Scientist: The starting design is a 76-residue helical minibinder against Protein MIX23 from Hexapoda.

The binder sequence is: GVDLTGMTAEQKMRLGARRFERVIRLVRRRGDDAGEDELDEAYDDAIVAYWAAKSDDDPEFIAALREFYRIAERLA

The target sequence is: MICPDFLEFQDILKKMRTLDDKIVYALNTSIPTESFHNKVNATAACQDLYSQIQKGHSEREKVIKNCILVTAESVKKLKTNKEEKPDDYEVIKNLKAEQRKLRLLQTELSVEEVIKEKTNKVFTESCRSYFKPDNL

A model of the two together, with the target as the first chain:
């Protein structure tokens, strides 16, 4: 399984993360907070938005974790190569680059947790009166 | 010393990340290149062990994390 270089991966994540912007916009503009006008429509919208949140968040977390696991395995192989060729400049360079990638990916997972928390908070505040899922 | 009892692997790693961030800044500020390399390597080993961990108390993960803390404490 292949994980692209970090800048390409970050661009992929940025595109996937536009989902949360769209959901927050819909929550802020389409779900009434103090009125029960069209309560059935609001309940249905909240259920649909919740489904989109769960699917989108699950997909992104899987993509990040997969890239981390692939990169961590690559680091292990490069450490073995370095033990065999401790003065090889290319092995040392590649190991350092892959370690940097692993740290950046770990940071992206932390950023993802913040984004998910923000989206879930807005969802709960907007949809509490219409739909309350078990895990929120 | 840091007490890891009762923590999930994720909680343990978060705690390690916060300690790394604090100590690496101190080491960099004093220009200790050897200390920086040592801390970087120990932290990288902990990250790899974390993602390979099979349980919250995976022995290789705990060993790597404790070694990281030993080095971080010495360099702080």
């Amino acid at each position: 399984m292949i994980c692209p270089d970090f800048l390409e991966f970050q661009d992929i994540l940025k595109k996937m993360r536009t989902l949360d912007d769209k959901i927050v916009y819909a929550l802020n503009t389409s779900i009434p907070t103090e009125s029960f006008h069209n309560k059935v429509n609001a309940t249905a919208a909240c259920q649909d938005l919740y489904s989109q949140i769960q699917k989108g968040h699950s997909e992104r977390e899987k993509v990040i974790k997969n890239c981390i696991l692939v990169t961590a395995e690559s680091v292990k192989k490069l450490k073995t190569n370095k033990e065999e060729k401790p003065d090889d400049y290319e092995v040392i360079k590649n190991l350092k680059a892959e370690q940097r990638k692993l740290r950046l990916l770990q940071t992206e997972l932390s950023v993802e947790e913040v984004i998910k928390e923000k989206t879930n908070k807005v969802f709960t505040e907007s949809c509490r009166s219409y739909f309350k899922p078990d895990n929120l | 010393g840091v007490d890891l009892t009762g923590m999930t692997a994720e909680q343990k790693m978060r705690l390690g990340a916060r300690r790394f961030e604090r100590v690496i800044r101190l080491v960099r500020r004093r220009g200790d290149d050897a200390g920086e390399d040592e801390l970087d390597e120990a932290y990288d080993d902990a990250i790899v062990a974390y993602w390979a961990a099979k349980s919250d108390d995976d022995p290789e993960f705990i060993a790597a994390l404790r070694e990281f803390y030993r080095i971080a404490e010495r360099l702080a």

How does the binder sit?

Colleague: The structures and binding effects are all predictions, not measurements, and could be mistaken. The binder's helix 2 lies against a helical face of the target. Binder W51 rests on target K65, I68, L69, Q106 and L109 and hydrogen-bonds to Q106. Binder V48 touches target V75 and K76, and binder I47 meets target L102.

Binder D40 and D44 form salt bridges with target R103, and binder D45 with target K79. D44 also hydrogen-bonds to target Q99, while binder R28 puts a like charge near R103.

Scientist: Call the best binder so far the parent sequence, and compare each candidate with it. If we make the swaps V48D and W51I, do we lose affinity?

Colleague: Yes, predicted affinity falls sharply. No reliable bound pose emerges. Aspartate would put a charge against target V75, and isoleucine lacks tryptophan's broad ring and its hydrogen bond to target Q106. Either swap could be responsible.

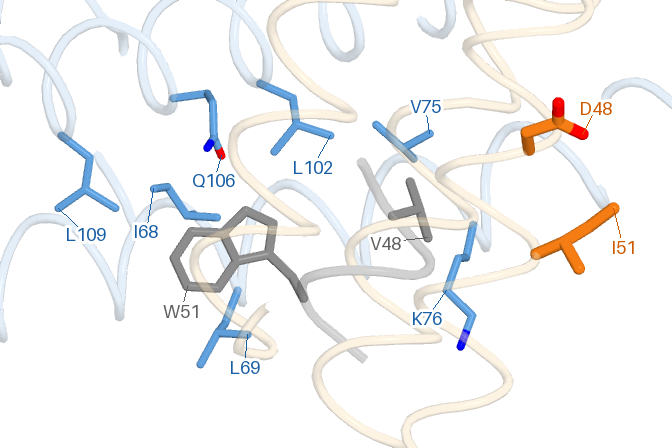
V48D and W51I overlaid on the parent pose near target I68, L69, V75 and Q106, with old side chains gray, new ones orange and target residues blue. The close-ups each come from a single predicted structure, whose polar contacts are dashed; the text counts only contacts that most of the models share.

Scientist: Is the V48L variant a stronger or weaker binder than the parent sequence?

Colleague: Much stronger in the prediction, so it becomes the parent sequence. Valine touches target V75 and K76, while leucine also reaches A72 and K79. Its extra carbon probably fills out a hydrophobic patch, to which the lysines contribute their hydrocarbon stems. Elsewhere, binder I47 gains contact with target R103, and binder D40 loses a backbone hydrogen bond to it.

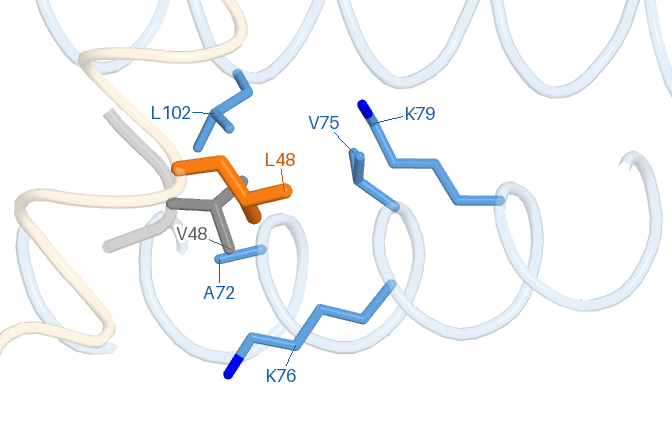
V48L with target A72, V75, K76, K79 and L102.

Scientist: True or false: D40N with D44V would favor binding.

Colleague: True, predicted binding improves, and both swaps carry forward. These helix 2 positions give up their salt bridges to target R103. Instead, N40 hydrogen-bonds to it, and V44 lies against target Q99 and R103. Binder D37 also gains a salt bridge with target K96, and binder L48 reaches target L102. Better packing may outweigh the lost charge pairs, though neither swap can be credited alone.

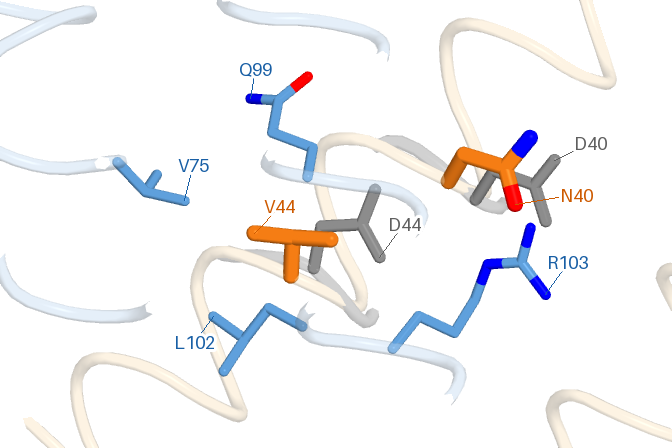
D40N and D44V with target Q99, L102 and R103.

Scientist: Can I order A17I without worrying about losing binding?

Colleague: No, binding is expected to drop steeply. A17, on binder helix 1, has no steady target contact, and the isoleucine variant has no dependable pose. The added bulk might crowd its surroundings, but the contacts don't explain the loss.

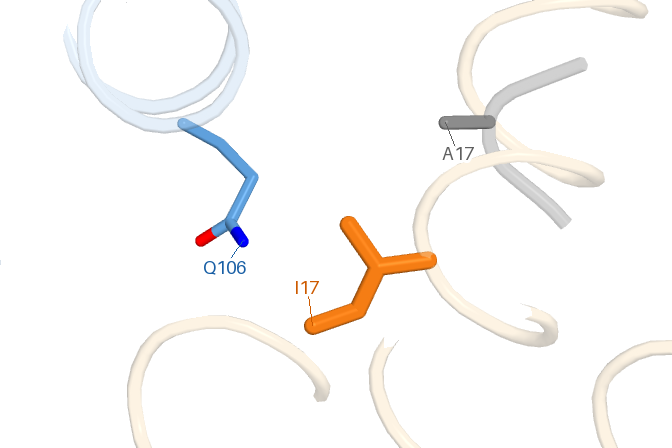
A17I overlaid on the parent pose near target Q106.

Scientist: Is a candidate with E10H, A17I, F20Y and E60A predicted to strengthen or weaken binding?

Colleague: Predicted to strengthen it, and all four join the parent sequence. On helix 1, H10 replaces a like charge near target E113 with a hydrogen bond. I17 rests on target Q106, and Y20 hydrogen-bonds to target R103, which phenylalanine only leans against. Position 60, on helix 3, has no steady target contact either way.

Relieving repulsion plausibly helps, but the contributions can't be separated. Since A17I alone does badly, its effect seems to depend on the accompanying swaps.

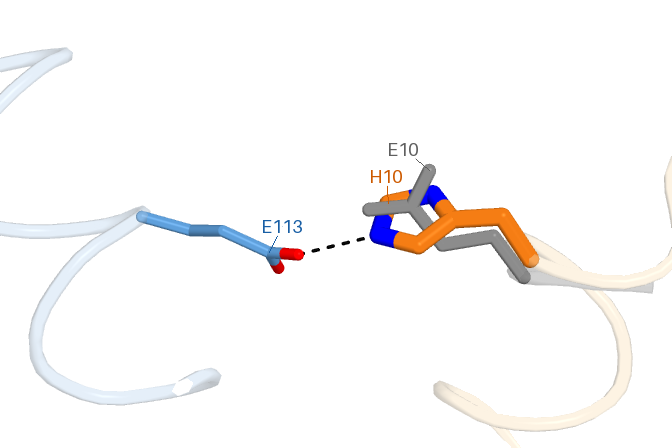
E10H with target E113.

Scientist: How would you characterise the impact of L48R on the bound state?

Colleague: The modelled bound state is greatly destabilised. Leucine nestles among target A72, V75, K76, K79 and L102, whereas arginine yields no convincing pose. A long, positive side chain probably suits neither the hydrophobic patch nor the lysines bordering it.

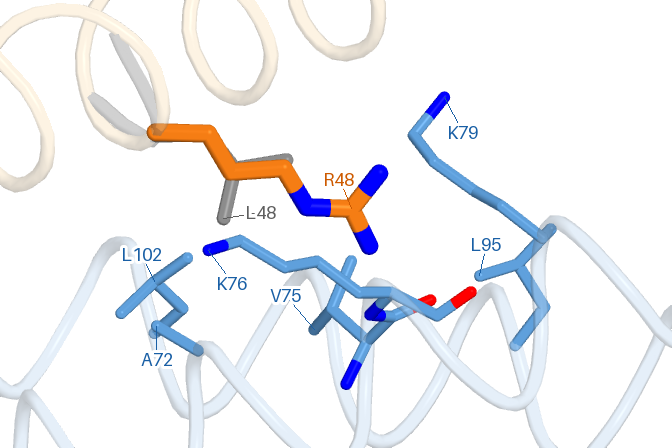
L48R overlaid on the parent pose near target A72, V75, K76, K79 and L102.

Scientist: If we make V44L, do we lose affinity?

Colleague: Yes, predicted affinity falls a long way. Leucine keeps valine's contacts with target Q99 and R103 and adds L102. However, binder E41 loses its hydrogen bond to Q99, and binder L48 loses touch with target K79. Leucine's shape may gain a local contact at the expense of its neighbours' fit.

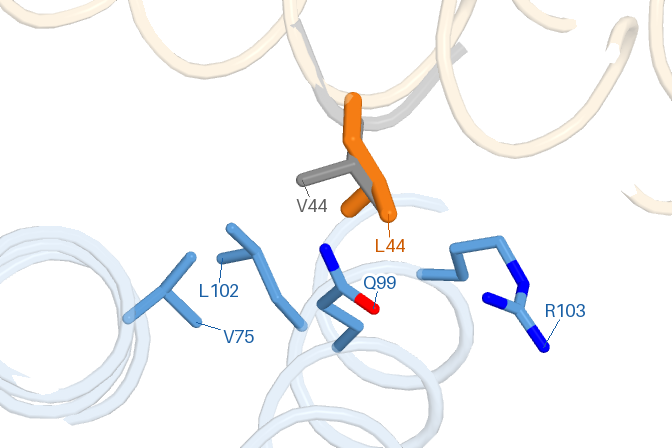
V44L with target V75, Q99, L102 and R103.

Scientist: Is the candidate with R14K and E21S a stronger or weaker binder?

Colleague: Neither, it is predicted to be about on par, and the parent sequence stays. On helix 1, R14 forms a salt bridge with target E113, which lysine only grazes here. E21 just brushes target T107, and serine makes no lasting contact. Neither original interaction appears essential.

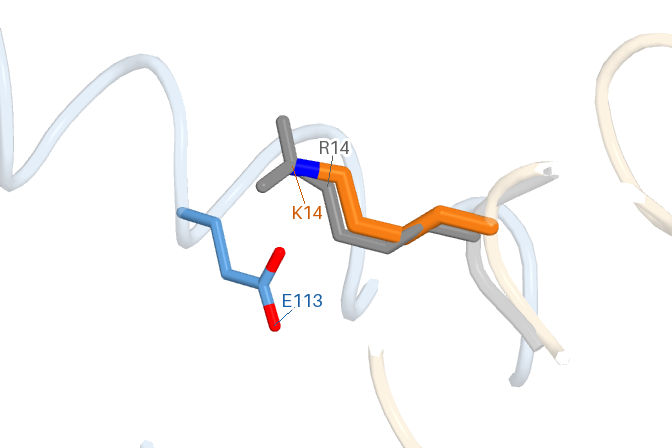
R14K with target E113.

Scientist: True or false: R28D, D37A, N40V and L48Y together would favor binding.

Colleague: False, they are predicted to disfavor it strongly. The binder can't be placed with confidence. Tyrosine may be too bulky for leucine's site, while D37A removes the charge that pairs with target K96, and N40V the amide beside target R103. Any relief from removing binder R28's like charge near R103 is hidden in the combination.

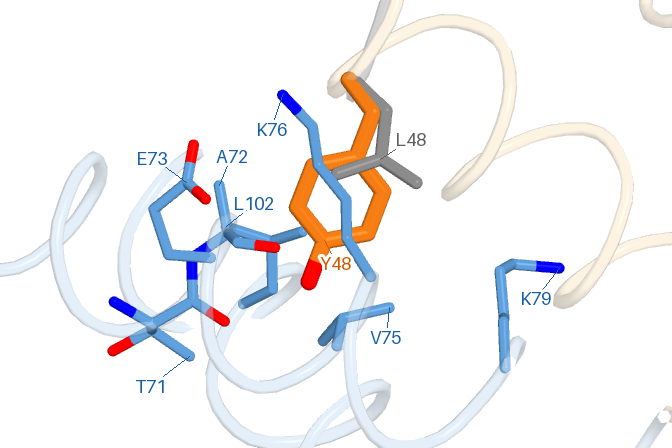
L48Y overlaid on the parent pose near target A72, V75, K76, K79 and L102.

Scientist: Can I order W51F without worrying about losing binding?

Colleague: No, a large drop is predicted. Tryptophan covers target K65, I68, L69 and L109 and hydrogen-bonds to Q106, while phenylalanine gives no trustworthy pose. Its ring is smaller and has no hydrogen-bond donor, so being aromatic is apparently not enough.

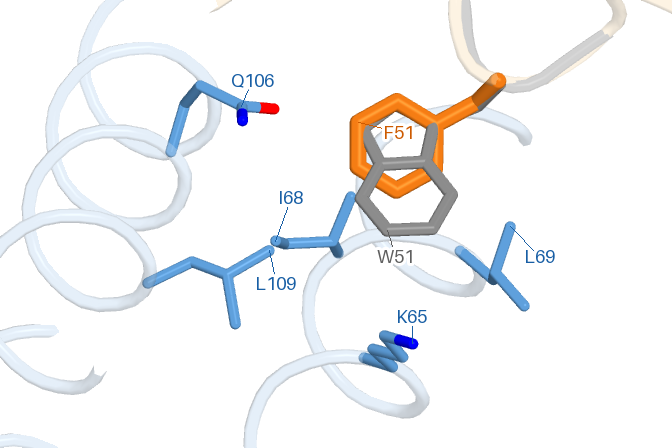
W51F overlaid on the parent pose near target K65, I68, L69, Q106 and L109.

Scientist: Is V44D with I47M predicted to strengthen or weaken binding?

Colleague: Predicted to weaken it greatly. D44 still touches target Q99 and R103 and restores the R103 salt bridge. M47 keeps isoleucine's contacts with target L102 and Q106 but loses R103. Binder E41 also loses its links to target K79 and Q99. The regained salt bridge seems insufficient to cover these losses, whichever swap causes them.

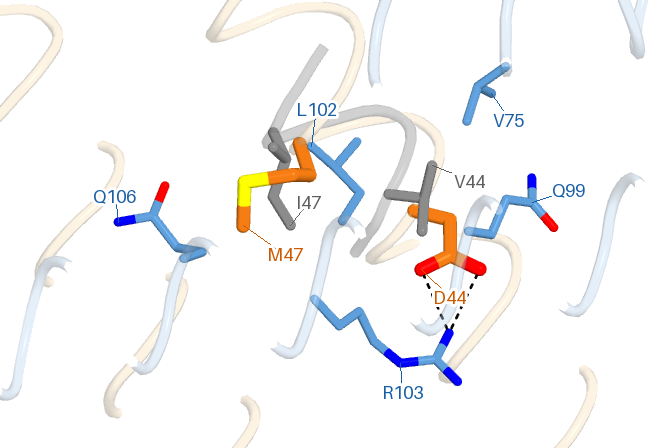
V44D and I47M with target Q99, L102, R103 and Q106.

Scientist: What does V44W do to the bound state?

Colleague: It is heavily destabilised in the prediction. Valine fits against target Q99 and R103, but tryptophan leaves the pose unresolved. There is probably too little room for its double ring in the middle of the interface.

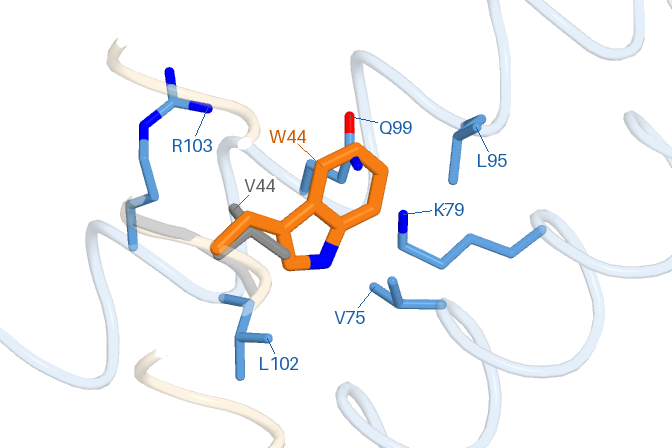
V44W overlaid on the parent pose near target V75, Q99, L102 and R103.

Scientist: If we make Y43W and V44L, do we lose affinity?

Colleague: Yes, computed affinity falls steeply. In the parent sequence, Y43 on helix 2 and its neighbour V44 both lean on target R103, and this candidate has no reliable pose. V44L is already costly alone, so all we learn about Y43W is that it offers no rescue.

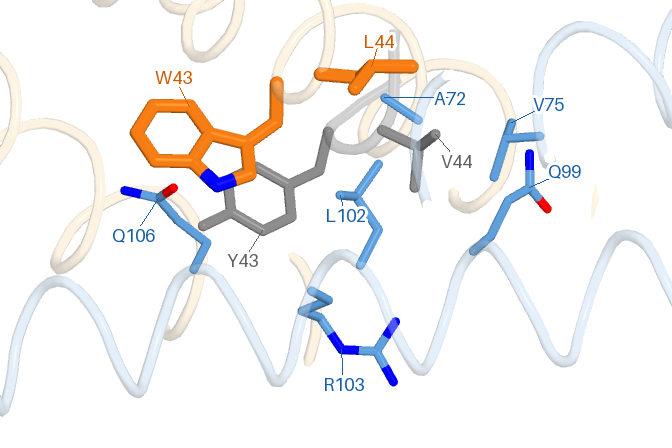
Y43W and V44L with target Q99, L102, R103 and Q106.

Scientist: Is the variant with I17Q and N40I a stronger or weaker binder?

Colleague: Much weaker, as modelled. Q17 keeps the contact with target Q106 and adds a hydrogen bond, while I40 leaves target R103 for Q99. The binder shifts: its H10 moves from target E113 to K65, its E41 loses target Q99, and its Y43 loses R103. New contacts, including a hydrogen bond from binder E21 to target S110, apparently don't make up for the disrupted arrangement.

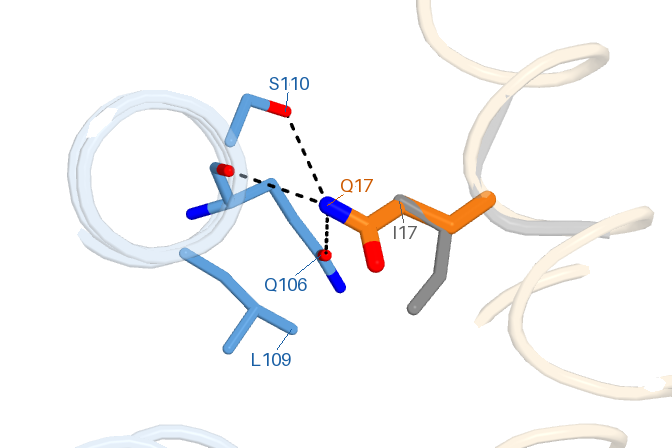
I17Q with target Q106, L109 and S110, the parent binder overlaid on the new pose.

Scientist: True or false: R14K with V44I would favor binding.

Colleague: False, predicted binding is essentially unaffected, so the parent sequence stays. Here K14 keeps the salt bridge to target E113. I44 retains target Q99 and R103 and adds L102, just as leucine does, but the neighbouring contacts survive. Isoleucine and valine both branch at the first side-chain carbon, which suggests that this shape suits position 44.

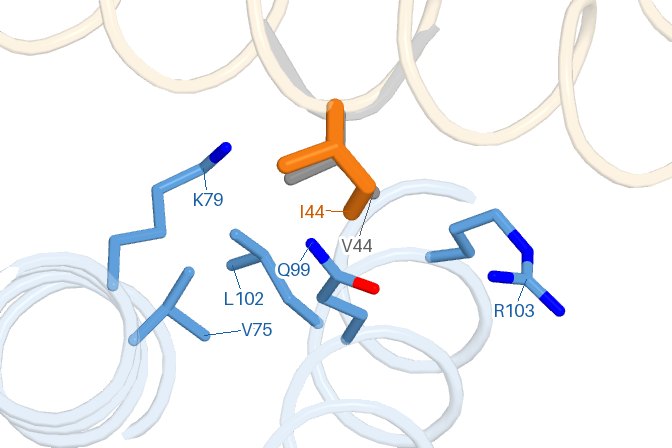
V44I with target V75, K79, Q99, L102 and R103.

Scientist: Can I order W51L without worrying about losing binding?

Colleague: No, expect it to fall substantially. No clear pose is found. Leucine is hydrophobic, but it probably can't span target K65, I68, L69 and L109 as tryptophan does, and its side chain can't hydrogen-bond to Q106.

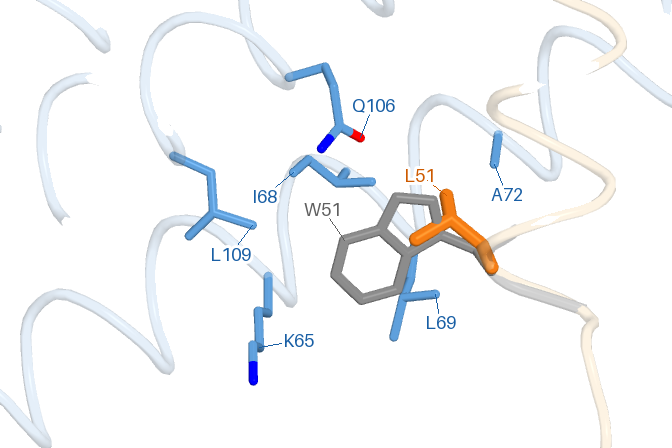
W51L overlaid on the parent pose near target K65, I68, L69, Q106 and L109.

Scientist: Are M13F, I47M, L48I and I71V together predicted to strengthen or weaken binding?

Colleague: Predicted to weaken it severely, leaving the pose uncertain. In the parent sequence, M13 on helix 1 only skims target Q106, and I71 on helix 3 has no steady target contact. Binder I47 and L48 both press on target L102 and its surroundings, so reshaping them is a plausible cause, but no swap is isolated.

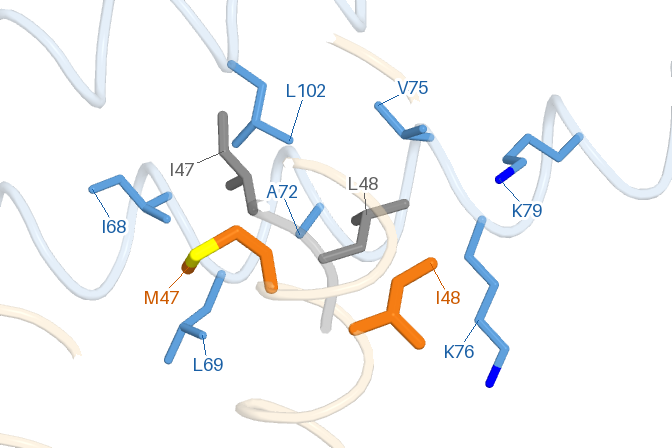
L48I and I47M with target A72, V75, K76, K79 and L102.

Scientist: How would you characterise the impact of I17E, R28M, E41F and L48V on the bound state?

Colleague: The predicted bound state is strongly destabilised, and the binder sits differently. Its position 17 leaves target Q106 and just grazes S110, while M28 replaces a like charge near target R103 with packing. F41 trades polar links to target K79 and Q99 for contact with V75, K76 and K79, part of the patch that binder L48 covers in the parent sequence. V48 hardly reaches target L69. Phenylalanine may be taking over that patch and pulling helix 2 out of register.

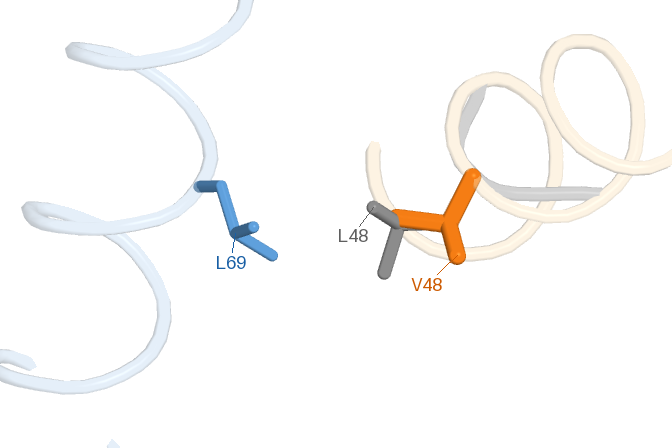
L48V with target L69, the parent binder overlaid on the new pose.

Scientist: If we make M13L and I47W, do we lose affinity?

Colleague: Yes, the predicted loss is large. Position 13 loses its faint touch on target Q106. W47 keeps Q106 but exchanges target L102 and R103 for I68 and L109. Binder R14, E41 and L48 lose their contacts with target E113, Q99 and K76, respectively. The large ring may be unsettling the wider interface, though M13L could contribute.

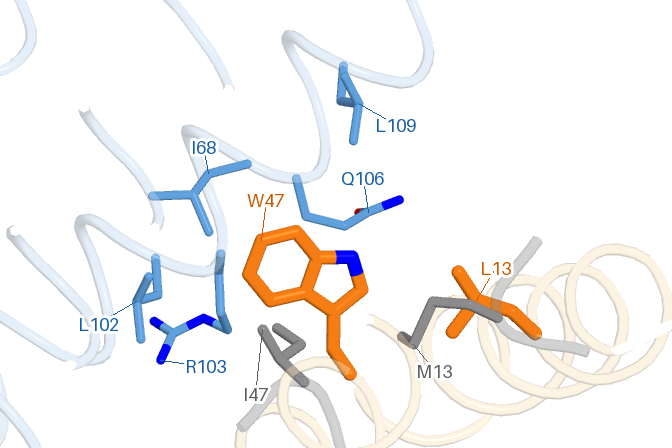
I47W and M13L with target I68, L102, R103, Q106 and L109.

Scientist: Which design ranks best overall?

Colleague: The one carrying E10H, A17I, F20Y, D40N, D44V, V48L and E60A. It is predicted to bind far better than the start, with a confidently modelled interface.

Its sequence is: GVDLTGMTAHQKMRLGIRRYERVIRLVRRRGDDAGEDELNEAYVDAILAYWAAKSDDDPAFIAALREFYRIAERLA

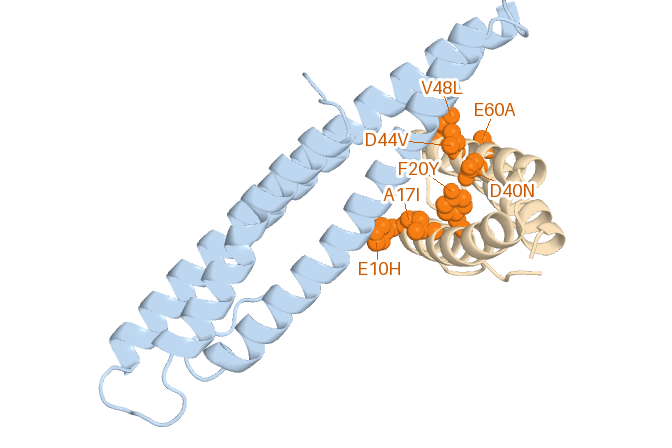
The whole final complex, with the target pale blue, the binder pale orange and side chains that differ from the start as orange spheres.

Scientist: So what does this target want from a binder?

Colleague: The predictions favor a closely fitted hydrophobic face on binder helix 2. That means leucine at 48 for the patch around target A72, V75 and L102, and tryptophan at 51 to cover target I68, L69 and L109 and hydrogen-bond to Q106. Binder position 44 suits valine, with isoleucine apparently tolerated. Isoleucine looks safest at 47, though its replacements appear only alongside other swaps.

Around that face, the favored design has polar partners for the target's charges. Binder Y20 and N40 meet target R103, binder H10 and R14 meet target E113, and binder D37, E41 and D45 pair with target lysines. Their individual value is less certain, and lysine seems acceptable at 14.

The predictions argue against arginine or a return to valine at 48, phenylalanine or leucine at 51, leucine or tryptophan at 44, and A17I on its own. They also disfavor gaining a local contact at the cost of the surrounding fit.